Student: How does a nanobody grip a surface where greasy leucine, isoleucine and methionine side chains lie among acidic ones? That is the problem at this site on a tRNA_anti-like protein from an unclassified Flavihumibacter.

The target is: MAIAIGAGYILYEYRKLPADLTERKADFSMSAKKLAEEFHLNEALAEQNYTGKILEVSGPVKEINSEEYLMILGDSSYPVMISCALKPGGEKLILNEGTKANVVIRGVCTGYLLDVQLNNGVIINKN

The starting nanobody is: QVQLVESGGGLVQPGRSLRLSCAASGYTLRYLSIAWYRQAPGKQRELVASINYRGITKYADSVKGRFTISRDNGKNTVYLQMNSLKPEDTAVYYCNVPIFDYWGQGTQVTVSS

Predicted starting complex, target first:
């Protein structure tokens, strides 16, 4: 059942994920640009490799919506952007200056729809 | 806490038009990618159209030139304008927000003479 499998599987994976990824080991670490390029180049392969995985992704912040806990990574050189749904509390560290900054986000890749989708994201202070 | 509600389905004759709506509550769609999927009896669910937060769109080959996805962020709603409907378009249509894997309950579209 495609709808039940899709909706049920994704919902099941979401509920299985730990509440706090700050203490979890990433399955993959890469630049946000490389991740975006891989999805742009071969969407099906990238989904096979990354969907459901914990990714640690670094790159520039293009936009933030703190009310919805959403962040967009990328800049004009990216073929596609990375949309990140953040766990509450993480985005406050970068809003203070009103300038866009490079960040490291650890999140679960939930797929791709014209932009790469990460969920349950936390900002990692490695720099 | 987040709901997606599809509406606008119905029974129509071939060649006619319908406009589907997907209204969201509990969050704003402004920064999200949204998709329409459909599932006909006995077939797998298939992507019909998608739109990202920048307004870039993508369509299944079977609907290109006939269907148009659009968004109205002020109404927190995404639309699917379906023109030149064919019996093959008969399906339940769902909207989806992939980043959260949220789905509506669907709206039936039936194209029959």
């Amino acid at each position: 059942m495609a709808i039940a499998i899709g909706a049920g599987y994704i919902l099941y994976e979401y509920r299985k994920l730990p509440a706090d990824l700050t203490e979890r080991k990433a399955d993959f670490s890469m630049s946000a640009k490389k991740l975006a390029e891989e999805f742009h180049l071969n969407e099906a392969l990238a989904e096979q490799n990354y969907t459901g995985k914990i990714l640690e992704v670094s790159g520039p912040v293009k936009e933030i919506n703190s009310e919805e806990y959403l962040m967009i990574l990328g800049d004009s050189s990216y073929p596609v952007m990375i949309s990140c749904a953040l766990k509450p509390g993480g985005e406050k560290l970068i809003l203070n200056e009103g300038t866009k900054a490079n960040v490291v986000i650890r999140g679960v890749c939930t797929g791709y729809l014209l932009d790469v989708q990460l969920n349950n994201g936390v900002i990692i202070n490695k720099n | 806490q987040v709901q997606l509600v599809e509406s606008g389905g119905g029974l129509v004759q071939p060649g006619r038009s319908l406009r589907l709506s997907c209204a969201a509550s509990g969050y704003t769609l402004r920064y999200l990618s949204i998709a329409w999927y459909r599932q006909a009896p006995g077939k797998q669910r298939e992507l019909v159209a998608s739109i990202n937060y920048r307004g870039i769109t993508k369509y299944a080959d079977s609907v290109k030139g006939r269907f148009t996805i659009s968004r109205d962020n002020g109404k927190n709603t995404v639309y699917l304008q379906m023109n030149s409907l064919k019996p093959e378009d008969t399906a339940v249509y769902y909207c989806n927000v992939p980043i959260f894997d949220y789905w509506g309950q669907g709206t039936q579209v039936t194209v029959s003479s």

Tutor: It has to cover the nonpolar patches without leaving carboxylates stripped of water and partners. All the structures and outcomes here are computed, so experiments might tell a different story. Numbering runs sequentially along each chain, without an antibody scheme, and mutations are always in the binder.

Student: What do Y31L in CDR1, and F100Y and D101N in CDR3, do to the starting design?

Tutor: They are predicted to stabilize the complex greatly, making this the best design so far. L31 rests against the target's E63 and Y100 against its A85, as their predecessors do, while the binder's R54 gains contact with the target's M81. N101 has no steady partner, but removing a negative charge may suit an acidic surface. The contacts alone hardly explain so large a gain.

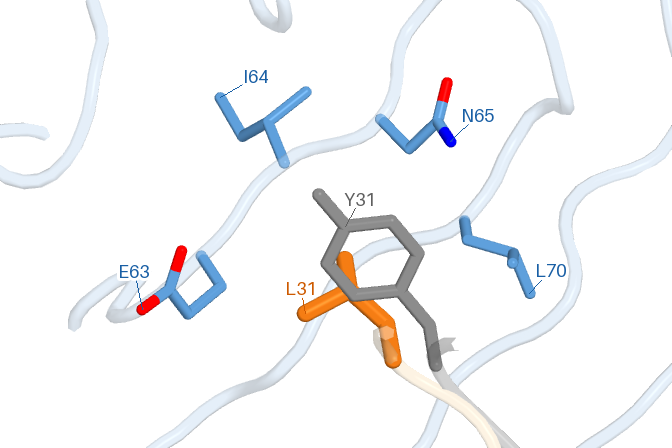
Y31L beside the target's E63, I64, N65 and L70, with the old side chain gray, the new one orange and target residues blue. Throughout, dashed lines are the polar contacts of just the one model drawn; the text counts only contacts that most of the models share.

Student: Building on that, what about L32I in CDR1 and N52S in CDR2?

Tutor: Computed binding drops sharply, so neither is kept. I32 still meets the target's L70, and S52 its L114, but N52's hydrogen bond to the target's D115 is gone. Serine may be too short to reach it. The binder's L47 also leaves the target's L113.

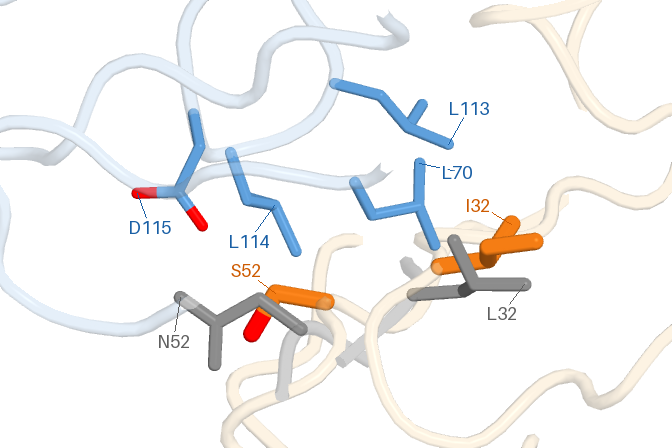
N52S and L32I with the target's L70, L113, L114 and D115.

Student: And Y53A and R54L in CDR2, with I99F?

Tutor: The calculation strongly disfavors them. Alanine gives up Y53's contact with the target's I72 and M81, and leucine cannot replace R54's salt bridge to the target's D115. F99 keeps the target's A85 and Q117 but loses S83, C84 and the backbone hydrogen bond to N119. The whole pose shifts, so blame is hard to assign.

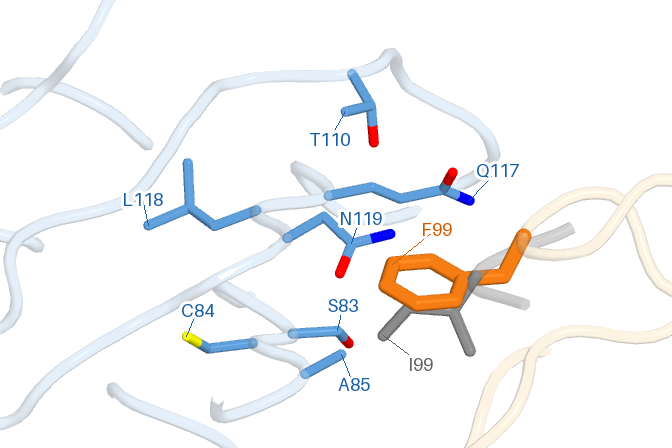
I99F near the target's S83, C84, A85, Q117 and N119.

Student: How does R54D with Y100I fare?

Tutor: It is expected to hurt. D54 has no steady contact, and putting an acid where arginine pairs with the target's D115 plausibly causes repulsion. N52 loses its bond to that aspartate too, although the binder's S33 picks one up. I100 only grazes the target's Y14 and A85.

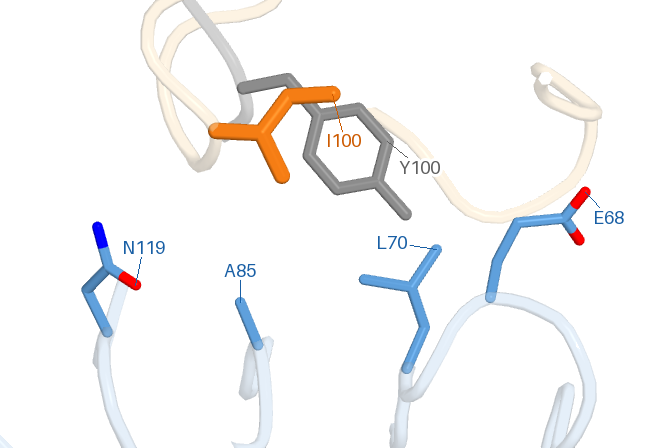
Y100I with the target's E68, L70, A85 and N119.

Student: What happens with T57Y and K58Y in CDR2, plus Y100N?

Tutor: Computed binding goes down. Y58 trades lysine's salt bridge with the target's E43 for contact with its A7, and Y57, like threonine, scarcely reaches its L114. N100 leaves the target's A85 and makes a backbone hydrogen bond to its Y14. The new contacts apparently do not repay the lost charge pair and ring.

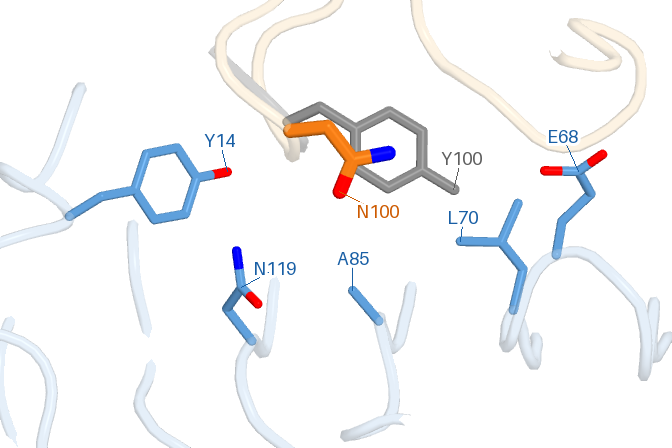
Y100N with the target's Y14, E68, L70 and A85.

Student: Take L32A, Y53F and P98V, one in each loop.

Tutor: The calculation favors this candidate, and it becomes the best design so far. F53 covers the target's I72 and M81 without needing a hydroxyl. V98 keeps proline's contact with the target's L113 and adds Q117. A32 largely withdraws from the target's L70, which the binder's I99 now touches, and Y100 gains a hydrogen bond to the target's E68 backbone. The loops may fit together better, despite losses such as S33's bond to the target's L113 backbone.

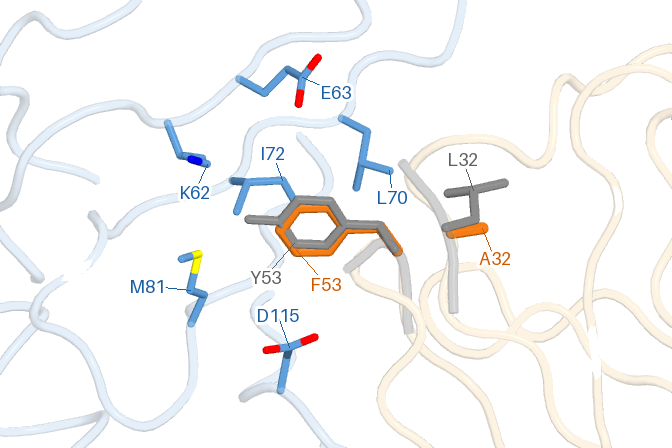
Y53F and L32A with the target's L70, I72 and M81.

Student: From there, what about R54F, Y100K and N101Y?

Tutor: They are predicted to destabilize the complex severely. No reliable pose emerges, so I can only describe what is removed: R54's salt bridge with the target's D115, and the tyrosine that touches its A85 and bonds to the backbone of its E68 and Y69.

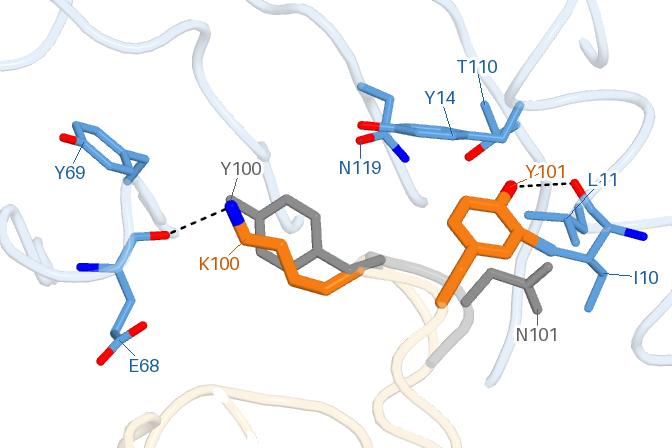
Y100K and N101Y with the target's Y14, E68, Y69 and N119.

Student: What do T28S in CDR1 and R54Q do?

Tutor: Computed binding is essentially unchanged, and the best design so far stays. S28 preserves the backbone hydrogen bond to the target's E68. Q54 loses the salt bridge and only brushes the target's K62 and M81, while the binder's S33 bonds to the target's D115. So that bridge seems dispensable, perhaps because other contacts compensate.

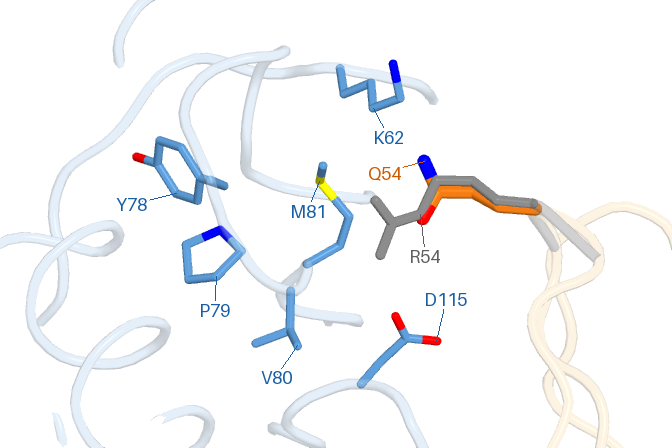
R54Q near the target's K62, M81 and D115.

Student: And F53H and R54W, with Y102A in CDR3?

Tutor: These are expected to hurt badly, and the model finds no trustworthy pose. Y102 has no steady target contact to lose. Histidine is a more polar cover for the target's I72 and M81, and tryptophan puts a bulky ring where arginine meets its D115. Either could matter.

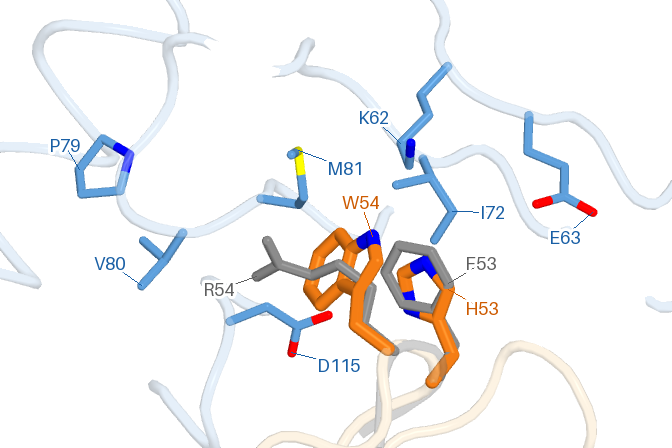
R54W and F53H with the target's K62, I72, M81 and D115.

Student: How about T28Q and S33T, both in CDR1?

Tutor: Computed binding goes up, and this is now the best design so far. Q28 keeps the backbone bond to the target's E68, lies against that residue, and adds hydrogen bonds to its N65 and E67. The longer amide seems to reach partners that threonine cannot. T33, with its extra methyl group, settles against the target's L113, which serine only skims. Both are plausible contributors.

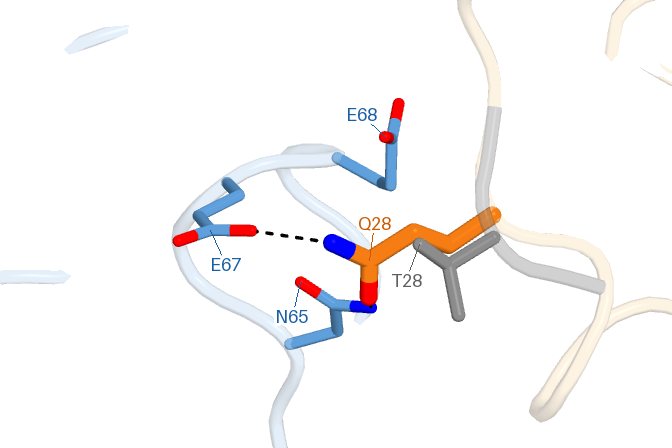
T28Q beside the target's N65, E67 and E68.

Student: In the same loop, what about Y27T, L31T and A32Y?

Tutor: The calculation is about neutral, so they are not carried forward. T27 and Y32 hydrogen-bond to the target's E68, and T31 to its N65. However, Q28 loses its bonds to the target's N65 and E67, and position 31 gives up leucine's contact with its I64 and L70. It looks like an even trade.

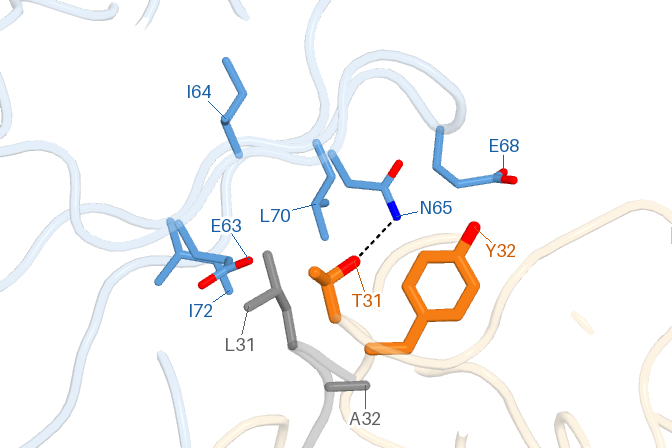
L31T and A32Y with the target's E63, I64, N65, E68 and L70.

Student: What comes of L31V, A32G and N52A?

Tutor: They are predicted to destabilize the complex. V31 reaches the target's I72 but leaves its I64 and L70, and G32 stays marginal. A52, like serine earlier, touches the target's L114 without bonding to its D115, which suggests the amide matters even though T33 now bonds there. Q28's side-chain bonds and F53's contact with the target's M81 also disappear.

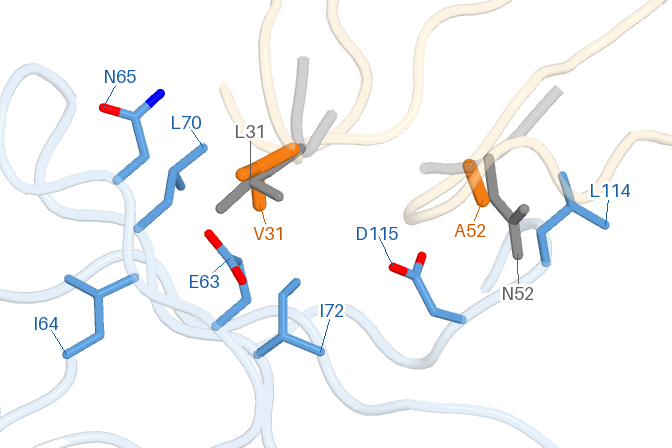
L31V and N52A with the target's I64, L70, I72, L114 and D115.

Student: And R54K with Y100R?

Tutor: Computed binding barely moves, so the best design so far stands. K54 keeps the charge but not the salt bridge, and T33 switches from the target's L113 to a hydrogen bond with its D115. R100 retains the bond to the target's E68 backbone while losing Y69 and A85. Evidently a ring is not essential there.

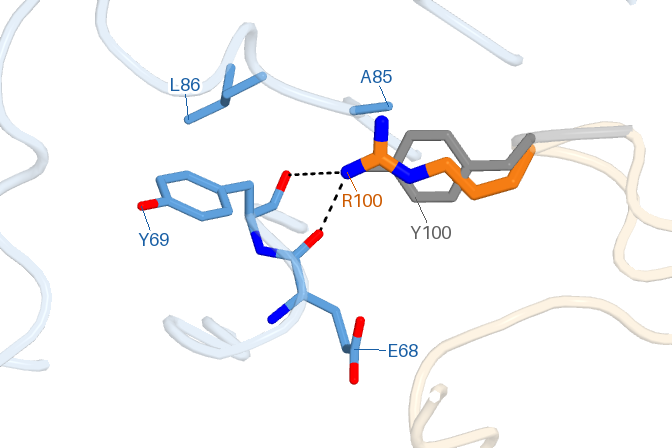
Y100R with the target's E68, Y69 and A85, the old binder laid onto the new pose.

Student: What about Y27N, A35M and F53Y?

Tutor: This candidate is disfavored by the calculation. N27 moves from the target's E68 to its E67, and Q28 loses its hydrogen bonds, although the binder's R30 and L31 form new backbone ones. Y53 holds the target's I72 but not its M81. M35 gains contact with the target's L113, which seems too little to offset those losses.

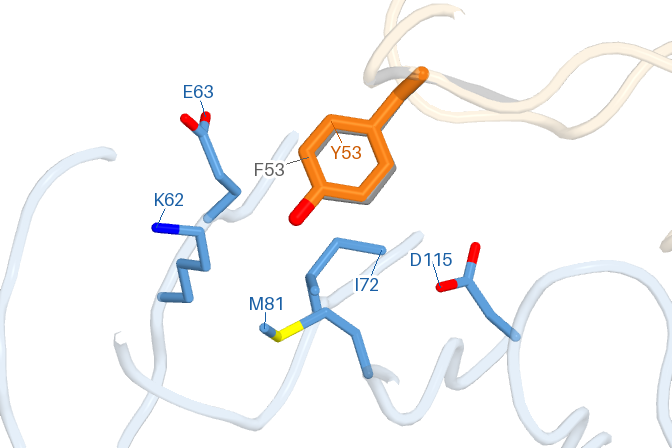
F53Y with the target's I72 and M81, the old binder laid onto the new pose.

Student: How do T33Y, I56L in CDR2, and Y100N fare?

Tutor: Computed binding falls steeply, with no dependable pose to inspect. Tyrosine may be too large for threonine's place against the target's L113. Y100N again removes the ring that meets the target's A85, while I56 hardly touches its L114 to begin with. The effects cannot be separated.

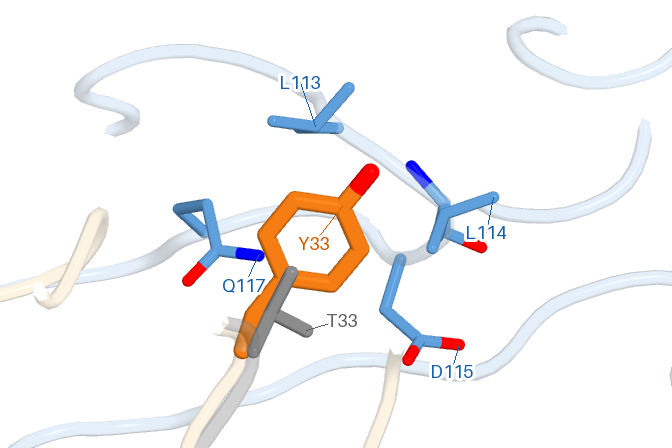
T33Y near the target's L113, L114, D115 and Q117, the variant laid onto the earlier design's pose.

Student: What about L31G with I99L?

Tutor: The pair is expected to hurt. Without a side chain, G31 only skims the target surface that leucine covers at E63, I64, N65 and L70. L99 keeps the target's A85 and Q117 and the backbone bond to N119, but also lets go of L70. Uncovering that leucine from both sides is a plausible cost.

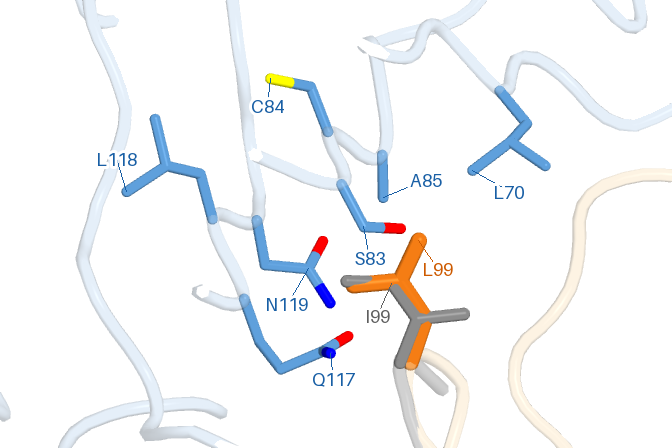
I99L with the target's L70, A85, Q117 and N119.

Student: And L31A with A35V?

Tutor: The calculation disfavors them heavily. Of leucine's partners on the target, A31 keeps only L70, and Q28 loses its bond to the target's N65. V35 touches the target's L113, but the binder's L47 and S50 lose it, so added bulk may displace useful neighbors.

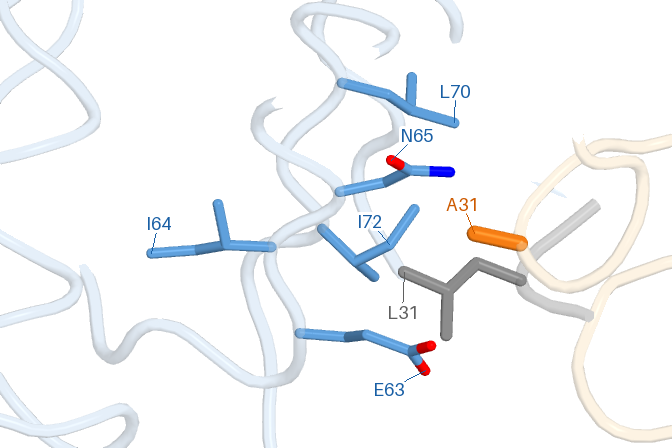
L31A with the target's E63, I64, N65 and L70.

Student: Which design comes out best overall?

Tutor: The one carrying T28Q, Y31L, L32A, S33T, Y53F, P98V, F100Y and D101N. Its predicted binding is far better than the start's, and its interface is modelled with confidence.

Its sequence is: QVQLVESGGGLVQPGRSLRLSCAASGYQLRLATIAWYRQAPGKQRELVASINFRGITKYADSVKGRFTISRDNGKNTVYLQMNSLKPEDTAVYYCNVVIYNYWGQGTQVTVSS

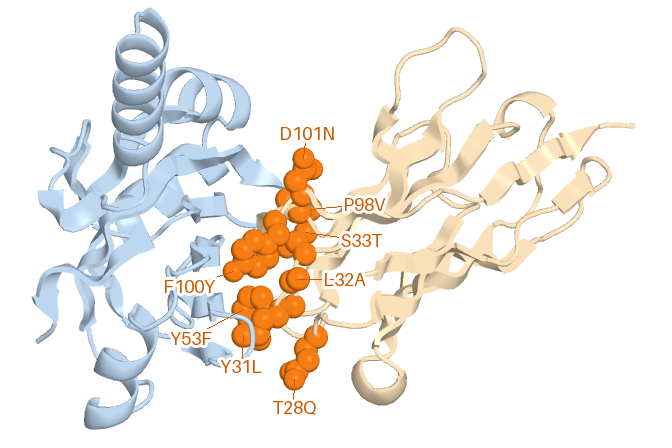
The final complex, with the target pale blue, the binder pale orange and side chains that differ from the start as orange spheres.

Student: So what does this target want from a binder?

Tutor: The predictions favor well-fitted nonpolar side chains on its greasy patches, though every candidate changes several residues, so individual roles are inferred. The binder's L31 and I99 share the target's L70, its F53 covers I72 and M81, and its T33, L47, S50 and V98 gather around L113.

Nearby, they favor partners for the target's polar groups: the binder's Q28 for N65, E67 and E68, its Y100 for the E68 and Y69 backbone, its N52 and R54 for D115, and its R30 and K58 for E63 and E43. Glutamine or lysine at binder position 54 and arginine at 100 appear tolerable.

The changes to avoid, by these predictions, are acidic or large hydrophobic residues at binder position 54, alanine or glycine at 31, a shorter side chain at 52, alanine or histidine at 53, a ring at 33, extra bulk at 35, and replacing I99 or K58.